Scientist: The target is the bacterial ribosomal silencing factor RsfS: MNNLDIAKAIGKAAQDKKASRLVIQDLRNRSDICDYQVVCSASSDRQTQAICSSIEEYLKKNLQVRPIAIEGKQTGHWILIDYGSVIVHVFLEEIRDYYALEDLWSDADLVHLED

The starting antibody Fv, numbered sequentially along each chain, is: VH: EVQLVQSGAEVKKPGESLRISCKGSGYTYLFLFISWVRQMPGKGLEWMGRIFPLISKINYSPSFQGHVTLSADKSISTAYLQWSSLKASDTAIYYCARDPHTGFIHFPSWGQGTLVTVSS VL: DIQMTQSPSSLSASVGDRVTITCRASQSKYTEYNWYQQKPGKAPKLLIYAGDNQASGVPSRFSGRLSGTDFTLTISSLQPEDFATYYCQQTDFISSTFGQGTKVEIK

Backbone model:
Amino acid sequence: MNNLDIAKAIGKAAQDKKASRLVIQDLRNRSDICDYQVVCSASSDRQTQAICSSIEEYLKKNLQVRPIAIEGKQTGHWILIDYGSVIVHVFLEEIRDYYALEDLWSDADLVHLED
Amino acid sequence: EVQLVQSGAEVKKPGESLRISCKGSGYTYLFLFISWVRQMPGKGLEWMGRIFPLISKINYSPSFQGHVTLSADKSISTAYLQWSSLKASDTAIYYCARDPHTGFIHFPSWGQGTLVTVSS
Amino acid sequence: DIQMTQSPSSLSASVGDRVTITCRASQSKYTEYNWYQQKPGKAPKLLIYAGDNQASGVPSRFSGRLSGTDFTLTISSLQPEDFATYYCQQTDFISSTFGQGTKVEIK
């Protein structure tokens, strides 16, 4: 399973739960942390939790892929989902704006989802 | 499981500089926040501030702003607490603690503490 | 700025007693409340986070609740290992403040 397919599936599942400002950064050759970083946000902790569950269920059902770790789901303020070479961040909006994680690699190529 | 190991006890004189360390082990260190908490002899806990090493973001408690410096070396998974000029009132135990990036500050893991004694 | 008032500063209790400790703090957007236990010579231990979530490995006798402007820690049936100092903490995603502490002693 290639990591681009995983990143795109994550994006699709996040969109199904109306994630805001979905961004998929291609970090190959820019970071040794991961190949792709997915950042999205929502206005409530329940919605961030729903996005996280959608991602988990979709990847399990359609790709038979499970995360190595999930942190922060209990509170829903900032959820990190570790799929190995693909890292997912699901933020409350204000927390996303404060940390601006995607700006660390502002020159990264973006992966665009169809539709 | 994440472990935080702090540098050893320090005995210093007023006016001396000091840097103490907190080394983390475990994966995803770059996504961890490291906080420093002071406990003066016989007193309660005081949050001093924290650092997010990935982007070098620091938030200081107003009581400690300008009095200490937080820093980190990502390459060796180590956070630092530093004074440029110690005072006797800096005598305390200093803990580092981590927040596993929930966005809000709470500490499921703590270092063992570093006793700093400042006396003439 | 966040102001924290924790009460009582100390209390005496017997094994089996129900113990309640209260913190009052100013409200702000995205505020969380946490509780810690500390025994002499040891680092603090997280008990409750975000109001009512038990940290991993914490016995069920420890519970948290937010009631109006107060948040409380309850120990439903005090055990010998529960004699310690307890701290509340109010946080947001930028800053934190601890309460002054409550020492729970054997009566």

Colleague: The structures and binding effects here may be plausible, but all are computed rather than measured.

Scientist: What happens with heavy lysine 57 to tyrosine plus heavy asparagine 59 to methionine?

Colleague: Predicted affinity falls sharply. Heavy Tyr57 hydrogen-bonds to target Tyr98 and reaches Tyr99, but Met59 cannot keep the asparagine's hydrogen bond to Tyr98. Heavy Phe52 also loses target Tyr99. The larger pair may disturb this aromatic cluster.

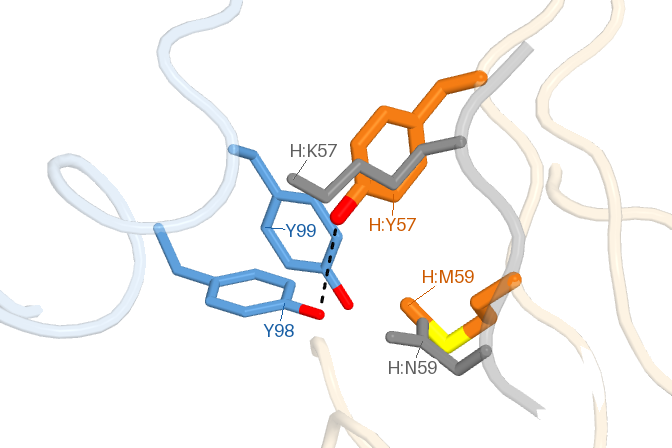
Heavy lysine 57 to tyrosine and asparagine 59 to methionine beside target Tyr98 and Tyr99, with old side chains gray, new ones orange and target residues blue. The close-ups each come from a single predicted structure, whose polar contacts are dashed; a bond that most other predictions lack is treated as absent in the text.

Scientist: And heavy histidine 101 to asparagine, in CDR-H3?

Colleague: Predicted affinity holds steady, so the parent stays. The histidine hydrogen-bonds to target Glu71 and rests against Trp78 and Leu80, while asparagine only grazes Glu71 and Trp78. Those contacts seem dispensable.

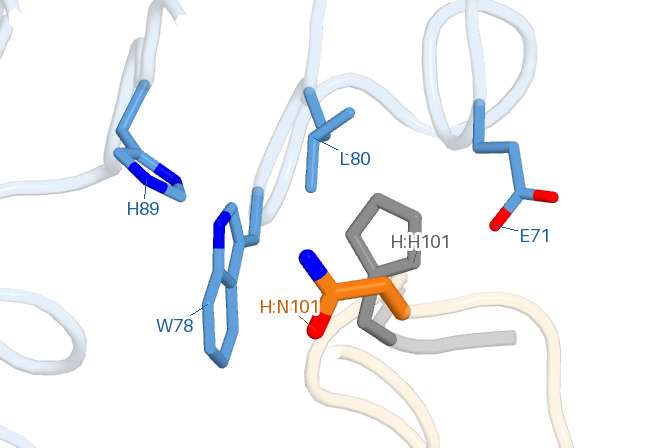
Heavy histidine 101 to asparagine, with target Glu71, Trp78, Leu80 and His89.

Scientist: What about heavy phenylalanine 31 to tryptophan, in CDR-H1?

Colleague: It is expected to bind about as well as the parent and is not kept. The larger ring retains target Ile33, Leu80 and His89 and adds Ile87, but heavy Phe52 loses target Tyr99, perhaps cancelling any gain.

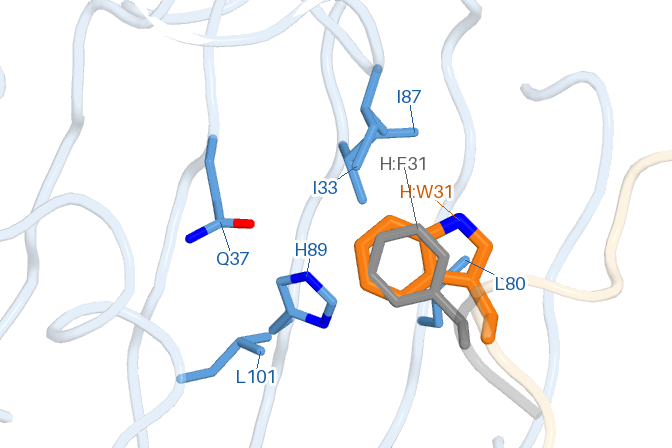
Heavy phenylalanine 31 to tryptophan, with target Ile33, Leu80, Ile87 and His89.

Scientist: And heavy phenylalanine 31 to tyrosine?

Colleague: This mutant is expected to be a stronger binder and becomes the parent. Tyrosine also adds target Ile87, while light Asn53 loses its hydrogen bond to target Gln74. Tryptophan reaches the same residues, so contacts alone don't explain the gain. A smaller ring with a polar tip may better suit a greasy patch bordered by histidine.

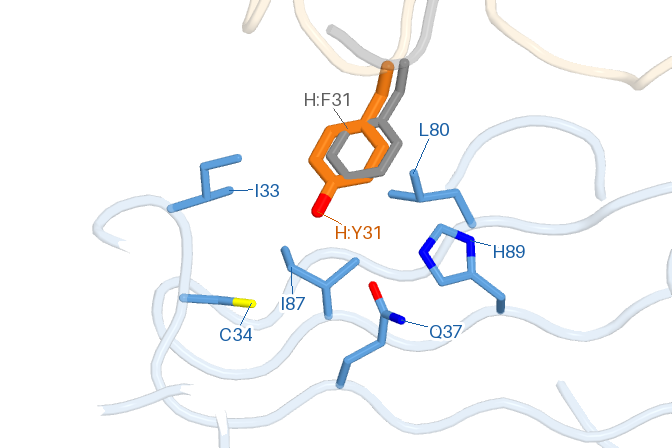
Heavy phenylalanine 31 to tyrosine, with target Ile33, Leu80, Ile87 and His89.

Scientist: How about heavy tyrosine 27 to histidine, tyrosine 31 to threonine and phenylalanine 52 to serine together?

Colleague: Predicted affinity drops steeply. In the parent, heavy Tyr27 hydrogen-bonds to target Glu71, heavy Tyr31 covers the Ile33 patch, and heavy Phe52 lies against target Trp78, Tyr99 and Leu101. None of the replacements makes a lasting contact. Losing so much aromatic surface probably explains it, though no single substitution can be blamed.

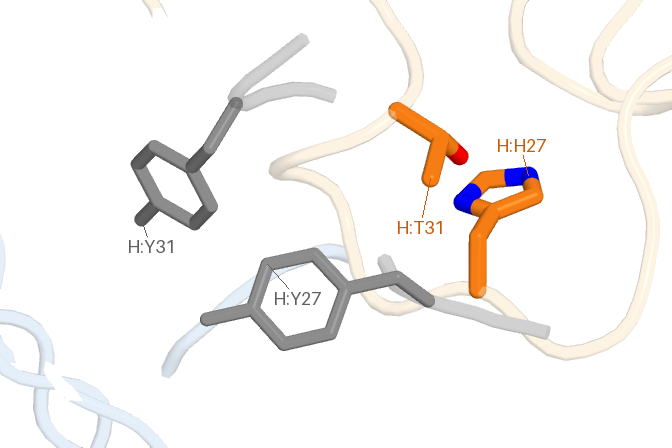
Heavy tyrosine 31 to threonine and tyrosine 27 to histidine, with the parent laid onto the mutant's pose.

Scientist: What does light asparagine 53 to threonine do?

Colleague: Predicted affinity is essentially unchanged, and the parent stays. Threonine hydrogen-bonds to target Gln74, which the asparagine now only brushes. Such a bond may gain little over bonding to water.

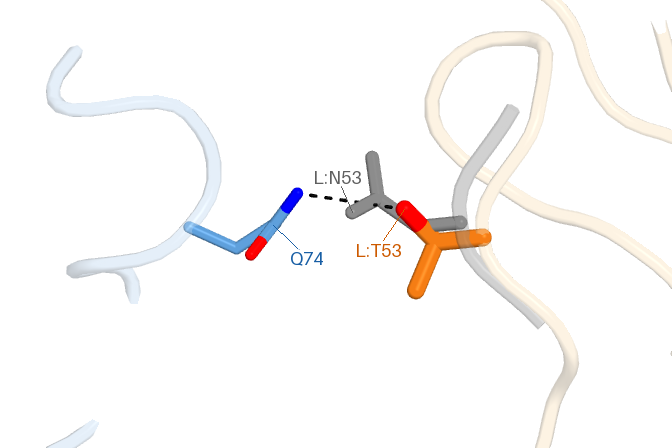
Light asparagine 53 to threonine, with target Gln74.

Scientist: Suppose we combine heavy leucine 54 to glutamate, heavy phenylalanine 104 to aspartate and light phenylalanine 93 to tyrosine?

Colleague: Predicted affinity stays level, so none is carried forward. Heavy Glu54 largely lets go of target Leu104. Heavy Asp104 trades contact with target Ile95 for hydrogen bonds to Thr75 and His77. Light Tyr93 keeps target Ile95 and Tyr98, loses Glu94 and adds packing against Tyr99. Gains and losses may offset each other.

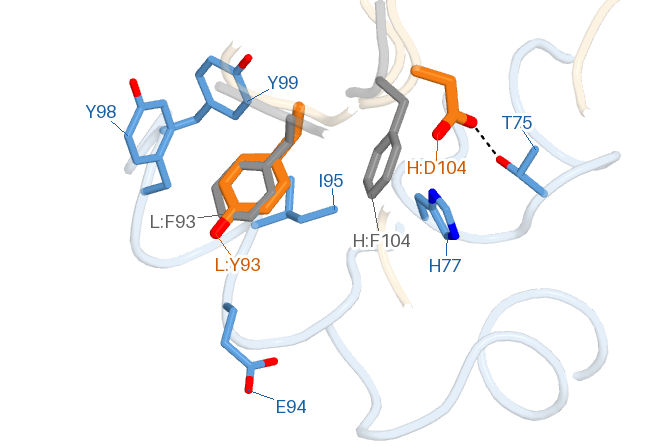
Light phenylalanine 93 to tyrosine and heavy phenylalanine 104 to aspartate, with target Thr75, His77, Ile95, Tyr98 and Tyr99.

Scientist: What about heavy tyrosine 29 to serine, leucine 30 to proline and threonine 102 to proline?

Colleague: Predicted affinity rises, and this becomes the parent. Heavy position 29 has no stable contact either way, and Pro30 keeps target Ile33. Heavy Pro102 packs against target Trp78, replacing a backbone hydrogen bond to it and a contact with Gly72. Light Lys29 and Tyr30 gain hydrogen bonds to the target's Ser43 backbone and Glu94, respectively. The prolines may stiffen their loops helpfully, but the credit belongs to the set.

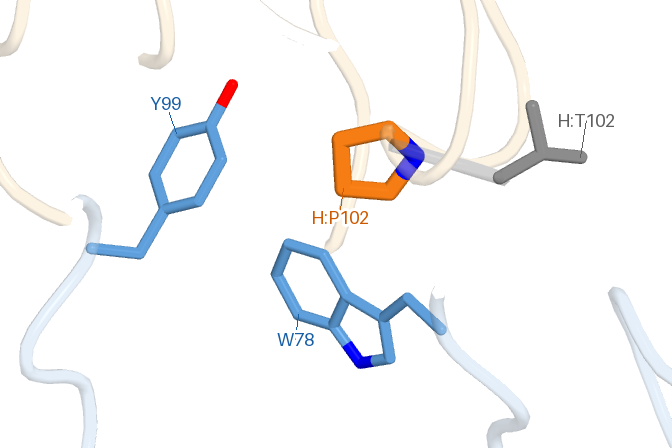
Heavy threonine 102 to proline, with target Trp78 and Tyr99 and the parent laid onto the mutant's pose.

Scientist: And heavy leucine 54 to aspartate alone?

Colleague: It is expected to be a much weaker binder. Aspartate still touches target Leu104, but heavy Tyr31 loses target Ile33 and Ile87, and heavy Phe52 loses target Trp78. A short, charged side chain against leucine may unsettle the neighboring rings. The earlier glutamate is longer and has accompanying substitutions, which may explain why it is tolerated.

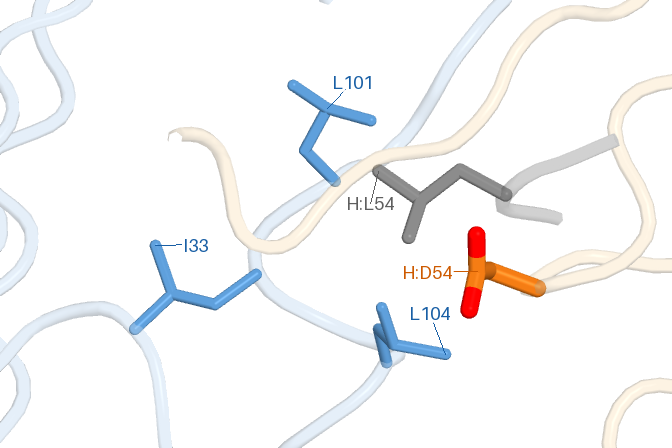
Heavy leucine 54 to aspartate, with target Ile33, Leu101 and Leu104.

Scientist: How does heavy leucine 54 to valine fare with heavy glycine 103 to leucine?

Colleague: Predicted affinity falls. The shorter valine only skims target Leu101 and Leu104. Heavy Leu103 packs against target Trp78 and Tyr99, yet light Glu32 loses its hold on target His77. Bulk in place of glycine may displace nearby loops, though either substitution could be responsible.

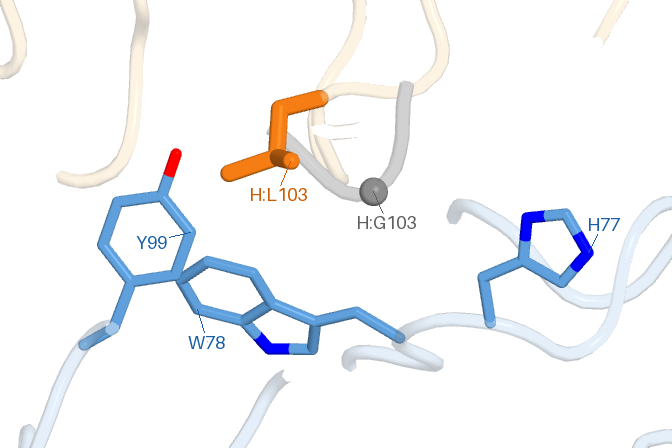
Heavy glycine 103 to leucine, with target His77, Trp78 and Tyr99.

Scientist: What of heavy leucine 54 to glycine, light tyrosine 49 to valine and light phenylalanine 93 to isoleucine?

Colleague: That mutant is expected to be a far weaker binder. Heavy Gly54 hardly reaches target Leu104, and light Val49 loses a marginal contact with target Gln74. Light Ile93 keeps target Ile95 and the backbone hydrogen bond to Tyr99, but no longer packs against Glu94, Tyr98 or Tyr99. All three shrink, probably leaving gaps.

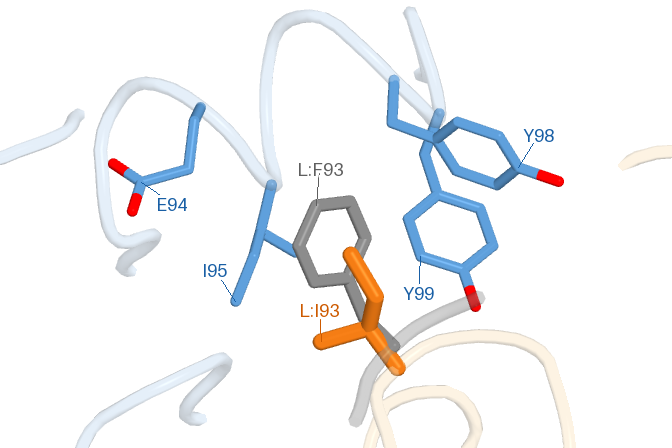
Light phenylalanine 93 to isoleucine, with target Glu94, Ile95, Tyr98 and Tyr99.

Scientist: And heavy phenylalanine 33 to tyrosine, with light phenylalanine 93 to isoleucine and light isoleucine 94 to leucine?

Colleague: Predicted affinity falls a long way. Heavy Tyr33 adds a hydrogen bond to target Tyr99, and light Leu94 keeps target Tyr98, but light Ile93 holds only target Ile95. As in the previous mutant, light Lys29 and Glu32 lose hydrogen bonds to the target. The missing ring is the shared suspect.

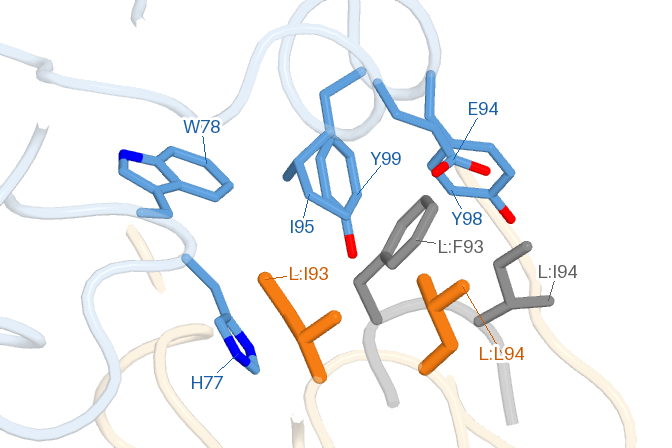
Light phenylalanine 93 to isoleucine and isoleucine 94 to leucine, with target Glu94, Ile95, Tyr98 and Tyr99.

Scientist: What about heavy phenylalanine 33 to proline with light phenylalanine 93 to glycine?

Colleague: A much weaker binder is expected. Heavy Pro33 loses target Tyr99, and light Gly93 retains only its backbone hydrogen bond to that residue. Two rings that flank the target tyrosine are gone, and a backbone bond apparently cannot compensate.

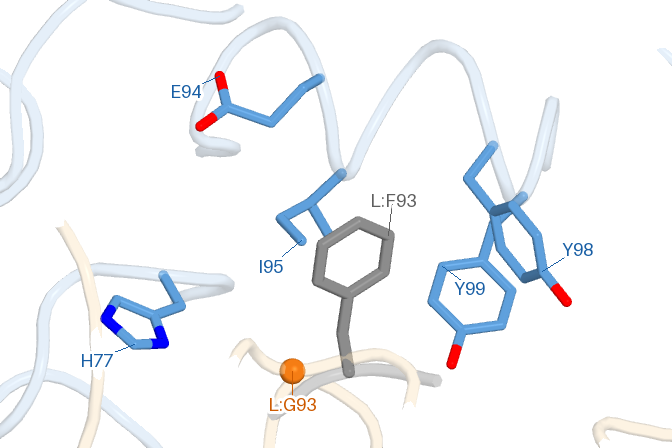
Light phenylalanine 93 to glycine, with target Glu94, Ile95, Tyr98 and Tyr99.

Scientist: And light phenylalanine 93 to tyrosine with light isoleucine 94 to leucine?

Colleague: Predicted affinity rises, and both are kept. Light Tyr93 gives up target Glu94 but preserves Ile95, Tyr98, Tyr99 and the backbone bond, while light Leu94 still meets target Tyr98. Contacts elsewhere are lost, including heavy Arg50's hydrogen bond to target Tyr99, so the reason for the gain is unclear. Neither substitution is tested alone.

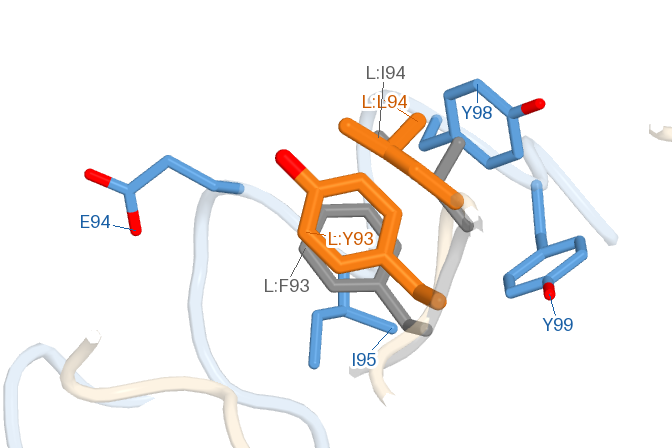
Light phenylalanine 93 to tyrosine and isoleucine 94 to leucine, with target Glu94, Ile95, Tyr98 and Tyr99.

Scientist: Which design comes out best overall?

Colleague: That last mutant, which is expected to be a far stronger binder than the start. It carries heavy Ser29, Pro30, Tyr31 and Pro102, and light Tyr93 and Leu94: VH: EVQLVQSGAEVKKPGESLRISCKGSGYTSPYLFISWVRQMPGKGLEWMGRIFPLISKINYSPSFQGHVTLSADKSISTAYLQWSSLKASDTAIYYCARDPHPGFIHFPSWGQGTLVTVSS VL: DIQMTQSPSSLSASVGDRVTITCRASQSKYTEYNWYQQKPGKAPKLLIYAGDNQASGVPSRFSGRLSGTDFTLTISSLQPEDFATYYCQQTDYLSSTFGQGTKVEIK

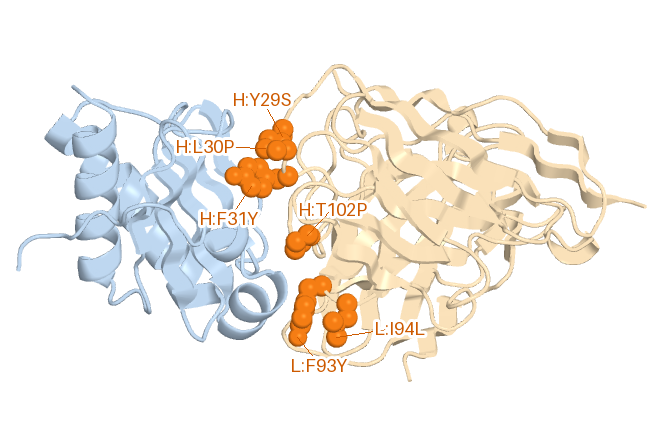
The final complex, with the target pale blue, the binder pale orange and side chains that differ from the start as orange spheres.

Scientist: So what does this target want from a binder?

Colleague: The predictions favor aromatic rings on two patches. Tyrosine at heavy 31 covers target Ile33, Leu80 and Ile87, and hydrogen-bonds to His89 in the final model. Phenylalanines at heavy 33 and 52 and tyrosine at light 93 cover the surface formed by target Trp78, Ile95, Tyr98 and Tyr99.

Around them, the models favor leucine at heavy 54 against target Leu104, asparagine at heavy 59 bonding to target Tyr98, and light Lys29, Tyr30 and Glu32 bonding to target Ser43, Glu94 and His77. Prolines at heavy 30 and 102 fit, while heavy 101 and light 53 tolerate the small polar replacements tried.

The predictions argue against aspartate at heavy 54 and, from combined substitutions only, against shrinking the central rings or adding bulk at heavy 57, 59 or 103. An extra contact alone is no guarantee of higher predicted affinity.